Designing a nanobody against a Rhizobiaceae Lrp/AsnC family transcriptional regulator

This site posed a mixed chemical problem. Its helices displayed tyrosines among mostly acidic side chains, while neighbouring strands offered backbone groups for hydrogen bonding. A binder had to cover aromatic surface and accommodate charge within the same patch. The target was a Rhizobiaceae transcriptional regulator of the Lrp/AsnC family, possibly a single domain of it. None of the nanobodies was made or assayed, so all structures and binding outcomes were predictions.

Target sequence: MICVFVQLQCRPGTAYDVADRLYEREICSELYSTSGEFDLMAKIYMPEGTDVGHFINNKVLDIDGIVRSLTTMTFKAF

Starting nanobody: QVQLQESGGGLVQSGGSLRLSCAASRNISDMVLMGWYRQAPGNQRELVASIQQTGSVSYVDSVKGRFTISRDIAENTVYLQMNSLNPEDTAVYYCKGLFAEGSLILPYWGKGTQVTVSS

Computed backbone of the complex, before any changes:
Amino acid sequence: MICVFVQLQCRPGTAYDVADRLYEREICSELYSTSGEFDLMAKIYMPEGTDVGHFINNKVLDIDGIVRSLTTMTFKAF
Amino acid sequence: QVQLQESGGGLVQSGGSLRLSCAASRNISDMVLMGWYRQAPGNQRELVASIQQTGSVSYVDSVKGRFTISRDIAENTVYLQMNSLNPEDTAVYYCKGLFAEGSLILPYWGKGTQVTVSS
Repeated sequence: MICVFVQLQCRPGTAYDVADRLYEREICSELYSTSGEFDLMAKIYMPEGTDVGHFINNKVLDIDGIVRSLTTMTFKAF
Repeated sequence: QVQLQESGGGLVQSGGSLRLSCAASRNISDMVLMGWYRQAPGNQRELVASIQQTGSVSYVDSVKGRFTISRDIAENTVYLQMNSLNPEDTAVYYCKGLFAEGSLILPYWGKGTQVTVSS
């Protein structure tokens, strides 16, 4: 499994609706409310060999309310 | 850990009304969002109505003006008042809640209650 973190900036008043959509689509294992420039941080697992950019564009970024995102890839733990 | 229990489903004639209840095992003042989904046989589960922590409500277009979502914080319960029911409203209705545990947002689902609208 590949693990990525996706930070999402949402339009005012939409963050909880976006959170609901993420869980309804069953794409995140953990979802956090955050402060600063982003409103949500999602922990997302996907199969080995998945095109991460394609997956995020198709499964995450088409949710209404998302303004921008930042995807952070992970490596094996130290 | 949150448990959600739906009640109030049943058989009703077209044009009739039902009120669904969703009792939560945790204080619903701590929810960030609660809502109702429904699933008819052969269809995908769809959002029907939701209520945010702020009290802000949202509805799918097909139920606007007919359904009302509300909450009773003292009873730890969210309601769906369904009026002017028609056979297309026949489905299993699920309660869903998003609750905060620290910074973590966690989803919980009820087991569902059947609503059947006869013509």

Residues are numbered sequentially along each chain, without an antibody numbering scheme. At the start, the binder's V32 and L33 in CDR1 lay against target Y16, while its Y37, K96 and L98 gathered around target D20. Binder residues 103 to 105 in CDR3 ran alongside the target strand from L31 to S33. Each mutant was built on the baseline, the best design up to that point, and compared with it.

The S58->K mutant, modelled with the target, appeared to be a stronger binder. The serine, in CDR2, had made no lasting contact, whereas the lysine just reached target D17. Binder K96 stopped packing against target D20, although their salt bridge remained. A positive charge near the acidic helix plausibly helped even without close contact. This mutant became the baseline.

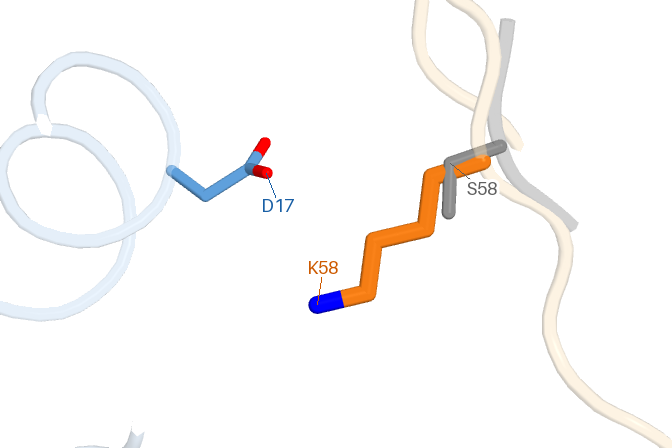
S58->K near target D17, with the old side chain in gray, the new one in orange and target residues in blue. The close-ups each come from a single predicted structure, whose polar contacts are dashed; some don't hold up in repeat predictions, and the text doesn't count them.

With K58->D in place, the baseline was predicted to be by far the better binder. The lysine had grazed target D17, but the aspartate mutant could not be placed reliably on the target. Repulsion between the acids was a likely cause, consistent with lysine faring best here, neutral serine next and aspartate worst.

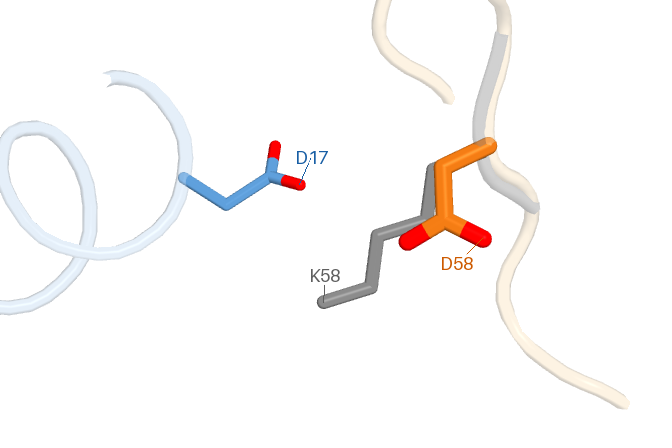
K58->D near target D17, with the mutant overlaid on the earlier design's pose.

L106->F, in CDR3, counted as a heavy loss for predicted binding. The leucine had only brushed target Y23, and with phenylalanine no convincing complex emerged. So light a contact did not explain so large an effect, though the ring may have disturbed the adjacent strand-pairing segment.

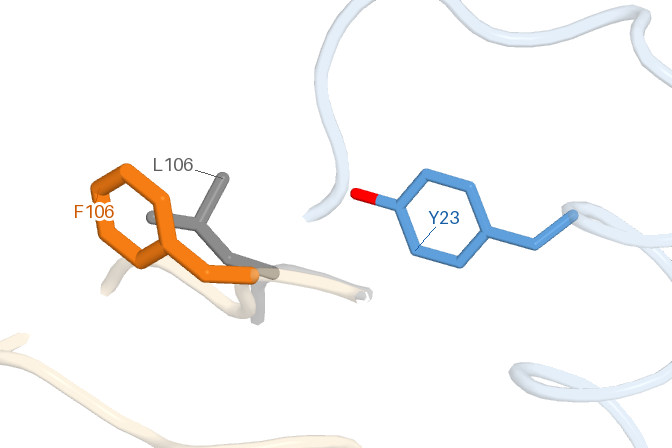
L106->F beside target Y23, with the mutant overlaid on the earlier design's pose.

The I105->L mutant seemed, in the model, to bind about as well as the baseline. Both CDR3 residues hydrogen-bonded through their backbone to target Y23 and the backbone of L31, and both packed against L31 and S33. Leucine also reached target Y32. Meanwhile, binder K96 regained its packing on target D20 and binder L98 lost its own. These small shifts brought no net advantage, and isoleucine stayed.

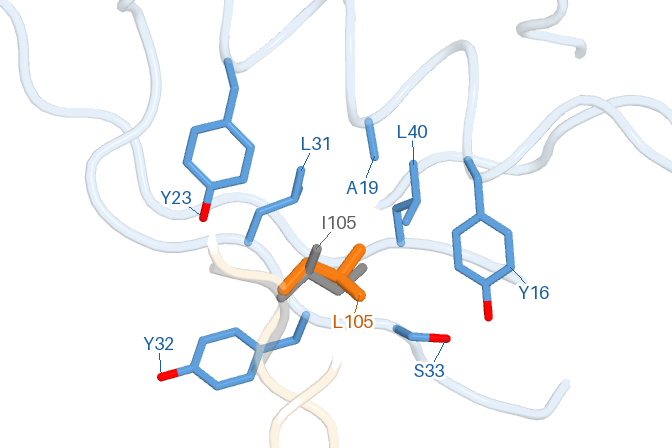
I105->L among target Y23, L31, Y32 and S33.

Adopting L98->M would have left the baseline the better predicted binder. The CDR3 leucine had rested on target A19 and D20, and methionine kept both while extending to Y23. The added contact did not account for the decline, although a flexible, unbranched chain may have fitted the helix less snugly.

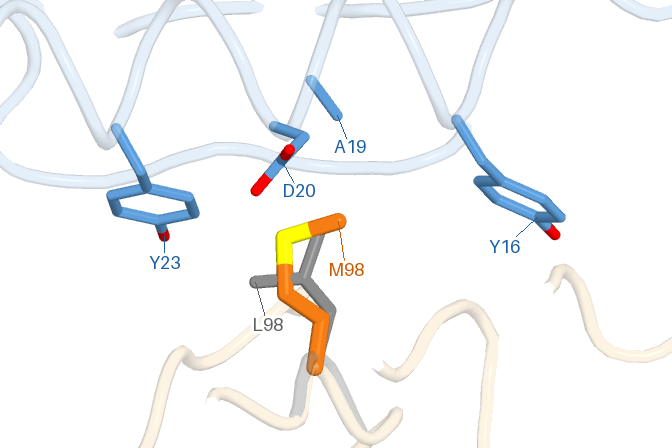
L98->M against target A19, D20 and Y23.

S50->D, in CDR2, came out as a major setback for computed binding. The serine had lightly touched target D17, and the mutant had no dependable binding pose. As at binder position 58, placing a carboxylate near this acidic stretch of helix probably introduced repulsion.

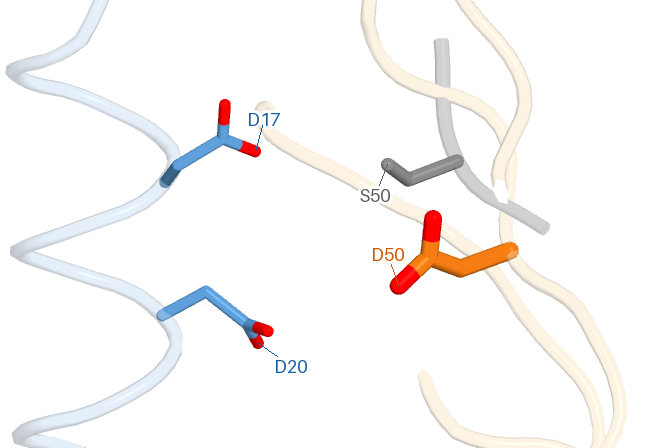
S50->D near target D17 and D20.

The mutant combining K96->R, L98->I and L104->A, all in CDR3, was modelled as a weaker binder. Lysine had formed salt bridges with target D20 and E24. Arginine kept the one to D20 and hydrogen-bonded to that residue's backbone, but lost E24. Isoleucine retained target D20 while giving up A19, and alanine still lay against target Y32. Either lost contact could have mattered, but the replacements were not tested separately.

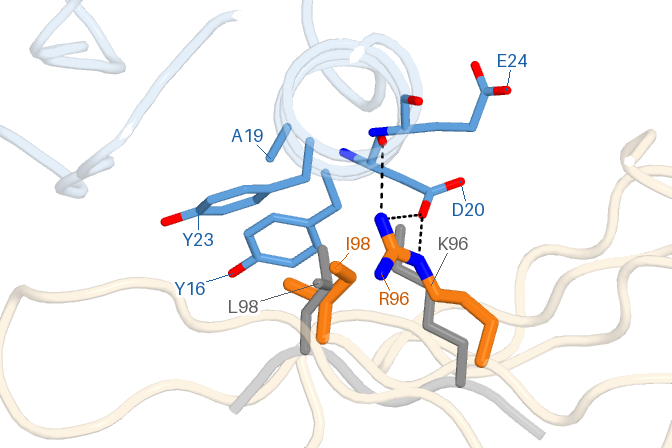
K96->R and L98->I near target A19, D20 and E24.

Had V32->S, L104->V and I105->F gone ahead, the baseline would have been expected to bind far better. The original residues had covered target Y16, target Y32 and the L31 to S33 strand, respectively, and the mutant yielded no reliable complex. A polar serine beside a ring, a shorter side chain at 104 and a bulky one at 105 were all possible causes.

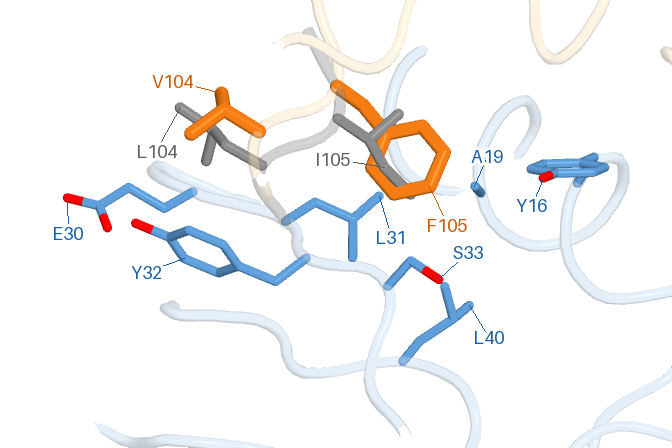
I105->F and L104->V beside target L31, Y32 and S33.

V32->A, Q53->D and A100->L together scored a large win for predicted binding. Alanine preserved the CDR1 contact with target Y16. Binder positions 53 in CDR2 and 100 in CDR3 had previously made no persistent contact, but now the aspartate packed against target Y16 and the leucine grazed Y16 and S33. Surrounding that tyrosine with all three loops may have driven the gain, though no single replacement could be credited. This mutant became the baseline.

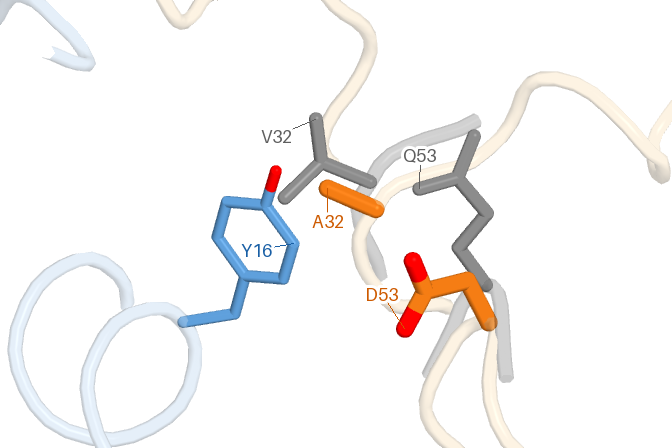
V32->A and Q53->D around target Y16.

The E101->D mutant appeared weaker in its modelled binding. Neither acid at this CDR3 position held a contact with the target, so the interface offered no explanation. The shorter side chain might have altered the loop's preferred shape.

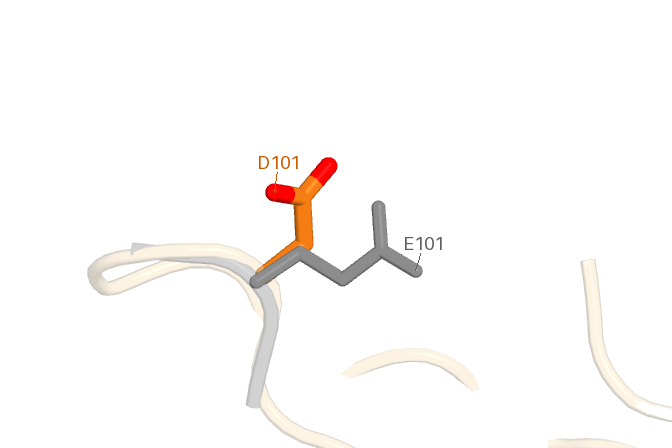
E101->D, with no target residue close enough to be drawn.

With A32->Y in CDR1, the baseline remained much the better predicted binder. Alanine had packed on target Y16, and the new tyrosine touched both Y16 and S33. Binder Q52 also settled against target Y16, but binder Y37 lost a hydrogen bond to target R21. The large ring probably crowded this spot and shifted the fit elsewhere.

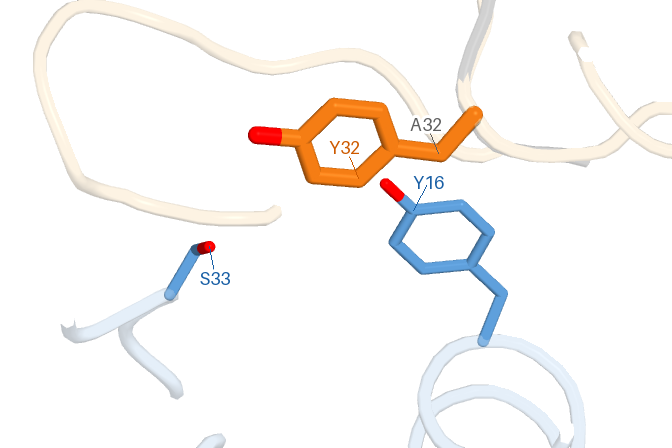
A32->Y against target Y16 and S33.

L98->Y amounted to a severe loss for expected binding. Compared with leucine, tyrosine added a hydrogen bond to target D20 and packing on Y23, but left A19. Binder L104 picked up target E30, while binder Y37 lost its bond to target R21 and binder D53 came off target Y16. Together with the methionine result, this suggested that leucine's compact shape suited the helix better than a longer reach.

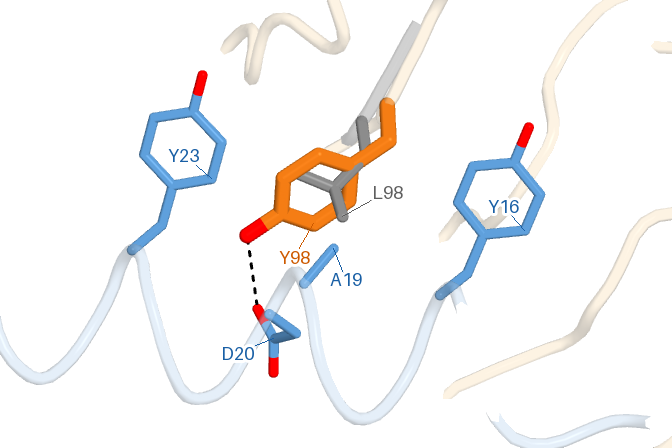
L98->Y near target A19, D20 and Y23.

The mutant carrying A32->G, L100->F and S103->A looked like a poorer binder in the model. Glycine reduced the packing on target Y16 to a faint touch, whereas phenylalanine pressed more fully on target Y16 and S33 than leucine had. Alanine preserved the backbone bond to target S33, and binder L104 gained target E30. Losing the methyl group at 32 may have outweighed the new packing, but the effects could not be separated.

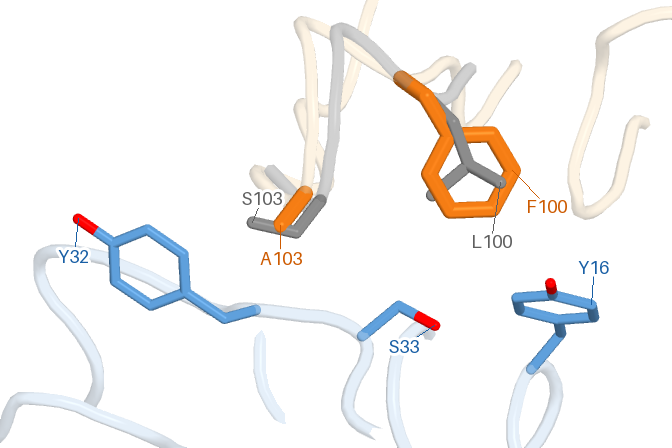
S103->A and L100->F near target Y16, Y32 and S33.

Taking up L33->P, L100->R and S103->G would have put predicted binding far below the baseline. Proline kept CDR1 on target Y16 but lost leucine's contact with D20. Arginine hydrogen-bonded to target Y16, which L100 had only skimmed, and glycine retained the backbone bond to target S33. Binder Y37 exchanged its hydrogen bonds to target D20 and R21 for one to E24, and binder D53 left target Y16. Binder L104 gained target E30, and binder K58 came near the like-charged target R21. The helix contacts seemed broadly unsettled, with no one replacement identifiable as the cause.

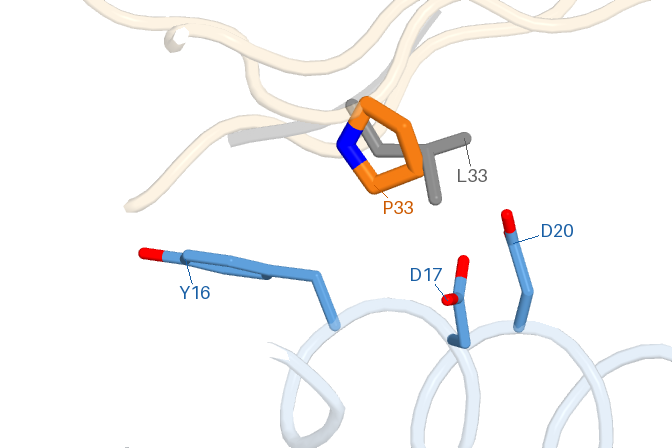
L33->P near target Y16, D17 and D20.

I105->L, tried on the current baseline, registered as a loss for computed binding. Isoleucine here packed on target Y16, L31, Y32 and S33. Leucine kept the backbone bonds and all of that packing except Y32, while binder L98 gained target Y23 and binder L104 gained target E30. The same replacement had been neutral earlier, so its effect apparently depended on the surrounding residues.

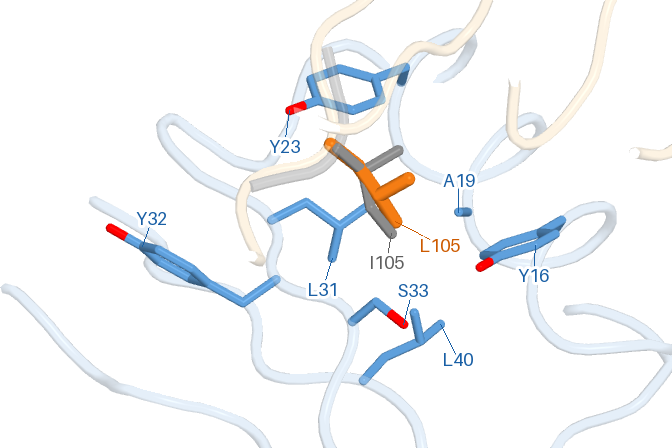
I105->L among target Y16, L31, Y32 and S33.

The mutant with D53->N, L104->G and L106->I was modelled as a far weaker binder. Asparagine only skimmed target Y16, where aspartate had packed. Glycine replaced leucine's packing on target Y32 with glancing contacts to L31 and Y32, and isoleucine lost the light touch on target Y23. Binder L100 moved more firmly onto target Y16. Contact had thinned at every replaced position, which probably contributed, although their shares were unknown.

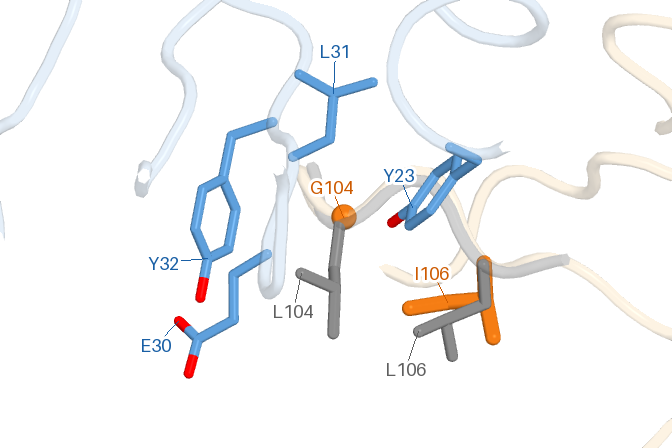
L104->G and L106->I near target Y23, L31 and Y32.

The best design overall carried S58->K, V32->A, Q53->D and A100->L. It had a confidently modelled interface and was predicted to bind far better than the starting nanobody.

Final nanobody: QVQLQESGGGLVQSGGSLRLSCAASRNISDMALMGWYRQAPGNQRELVASIQDTGSVKYVDSVKGRFTISRDIAENTVYLQMNSLNPEDTAVYYCKGLFLEGSLILPYWGKGTQVTVSS

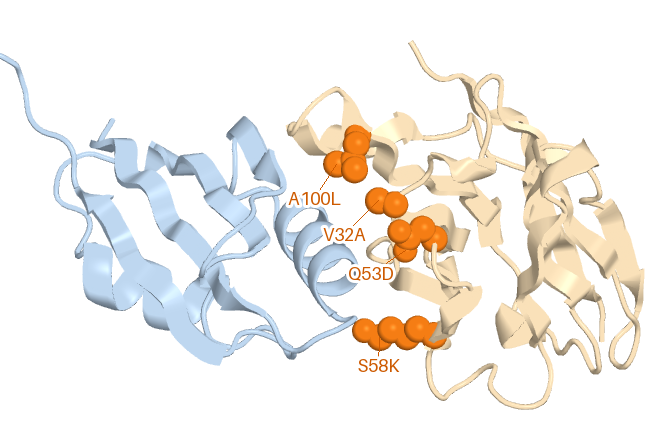
The final complex, with the target in pale blue, the binder in pale orange and side chains that differ from the start as orange spheres.

The predictions favored a binder that surrounded target Y16, with a small nonpolar residue at 32, leucine at 33, and D53 and L100 alongside. The charged helix face was best met by polar partners: binder K96 bridging target D20 and E24, R45 pairing with E24, Y37 hydrogen-bonding to D20 and R21, Q52 bonding to D17 and the G13 backbone, and lysine at 58. Leucine at 98 suited target A19 and D20. Along the strand, the models favored backbone pairing through binder S103 and I105, with aliphatic side chains at 104 and 105, while binder P107 and W109 covered target Y23 and E24.

The predictions disfavored acids at binder positions 50 and 58 near target D17, aromatic rings at 32, 98 and 106, methionine at 98 and a shorter acid at 101. Combinations that introduced glycine or proline at the interface also fared poorly. Extra contacts alone were an unreliable guide, and the models generally preferred side chains that fitted without displacing the existing ones.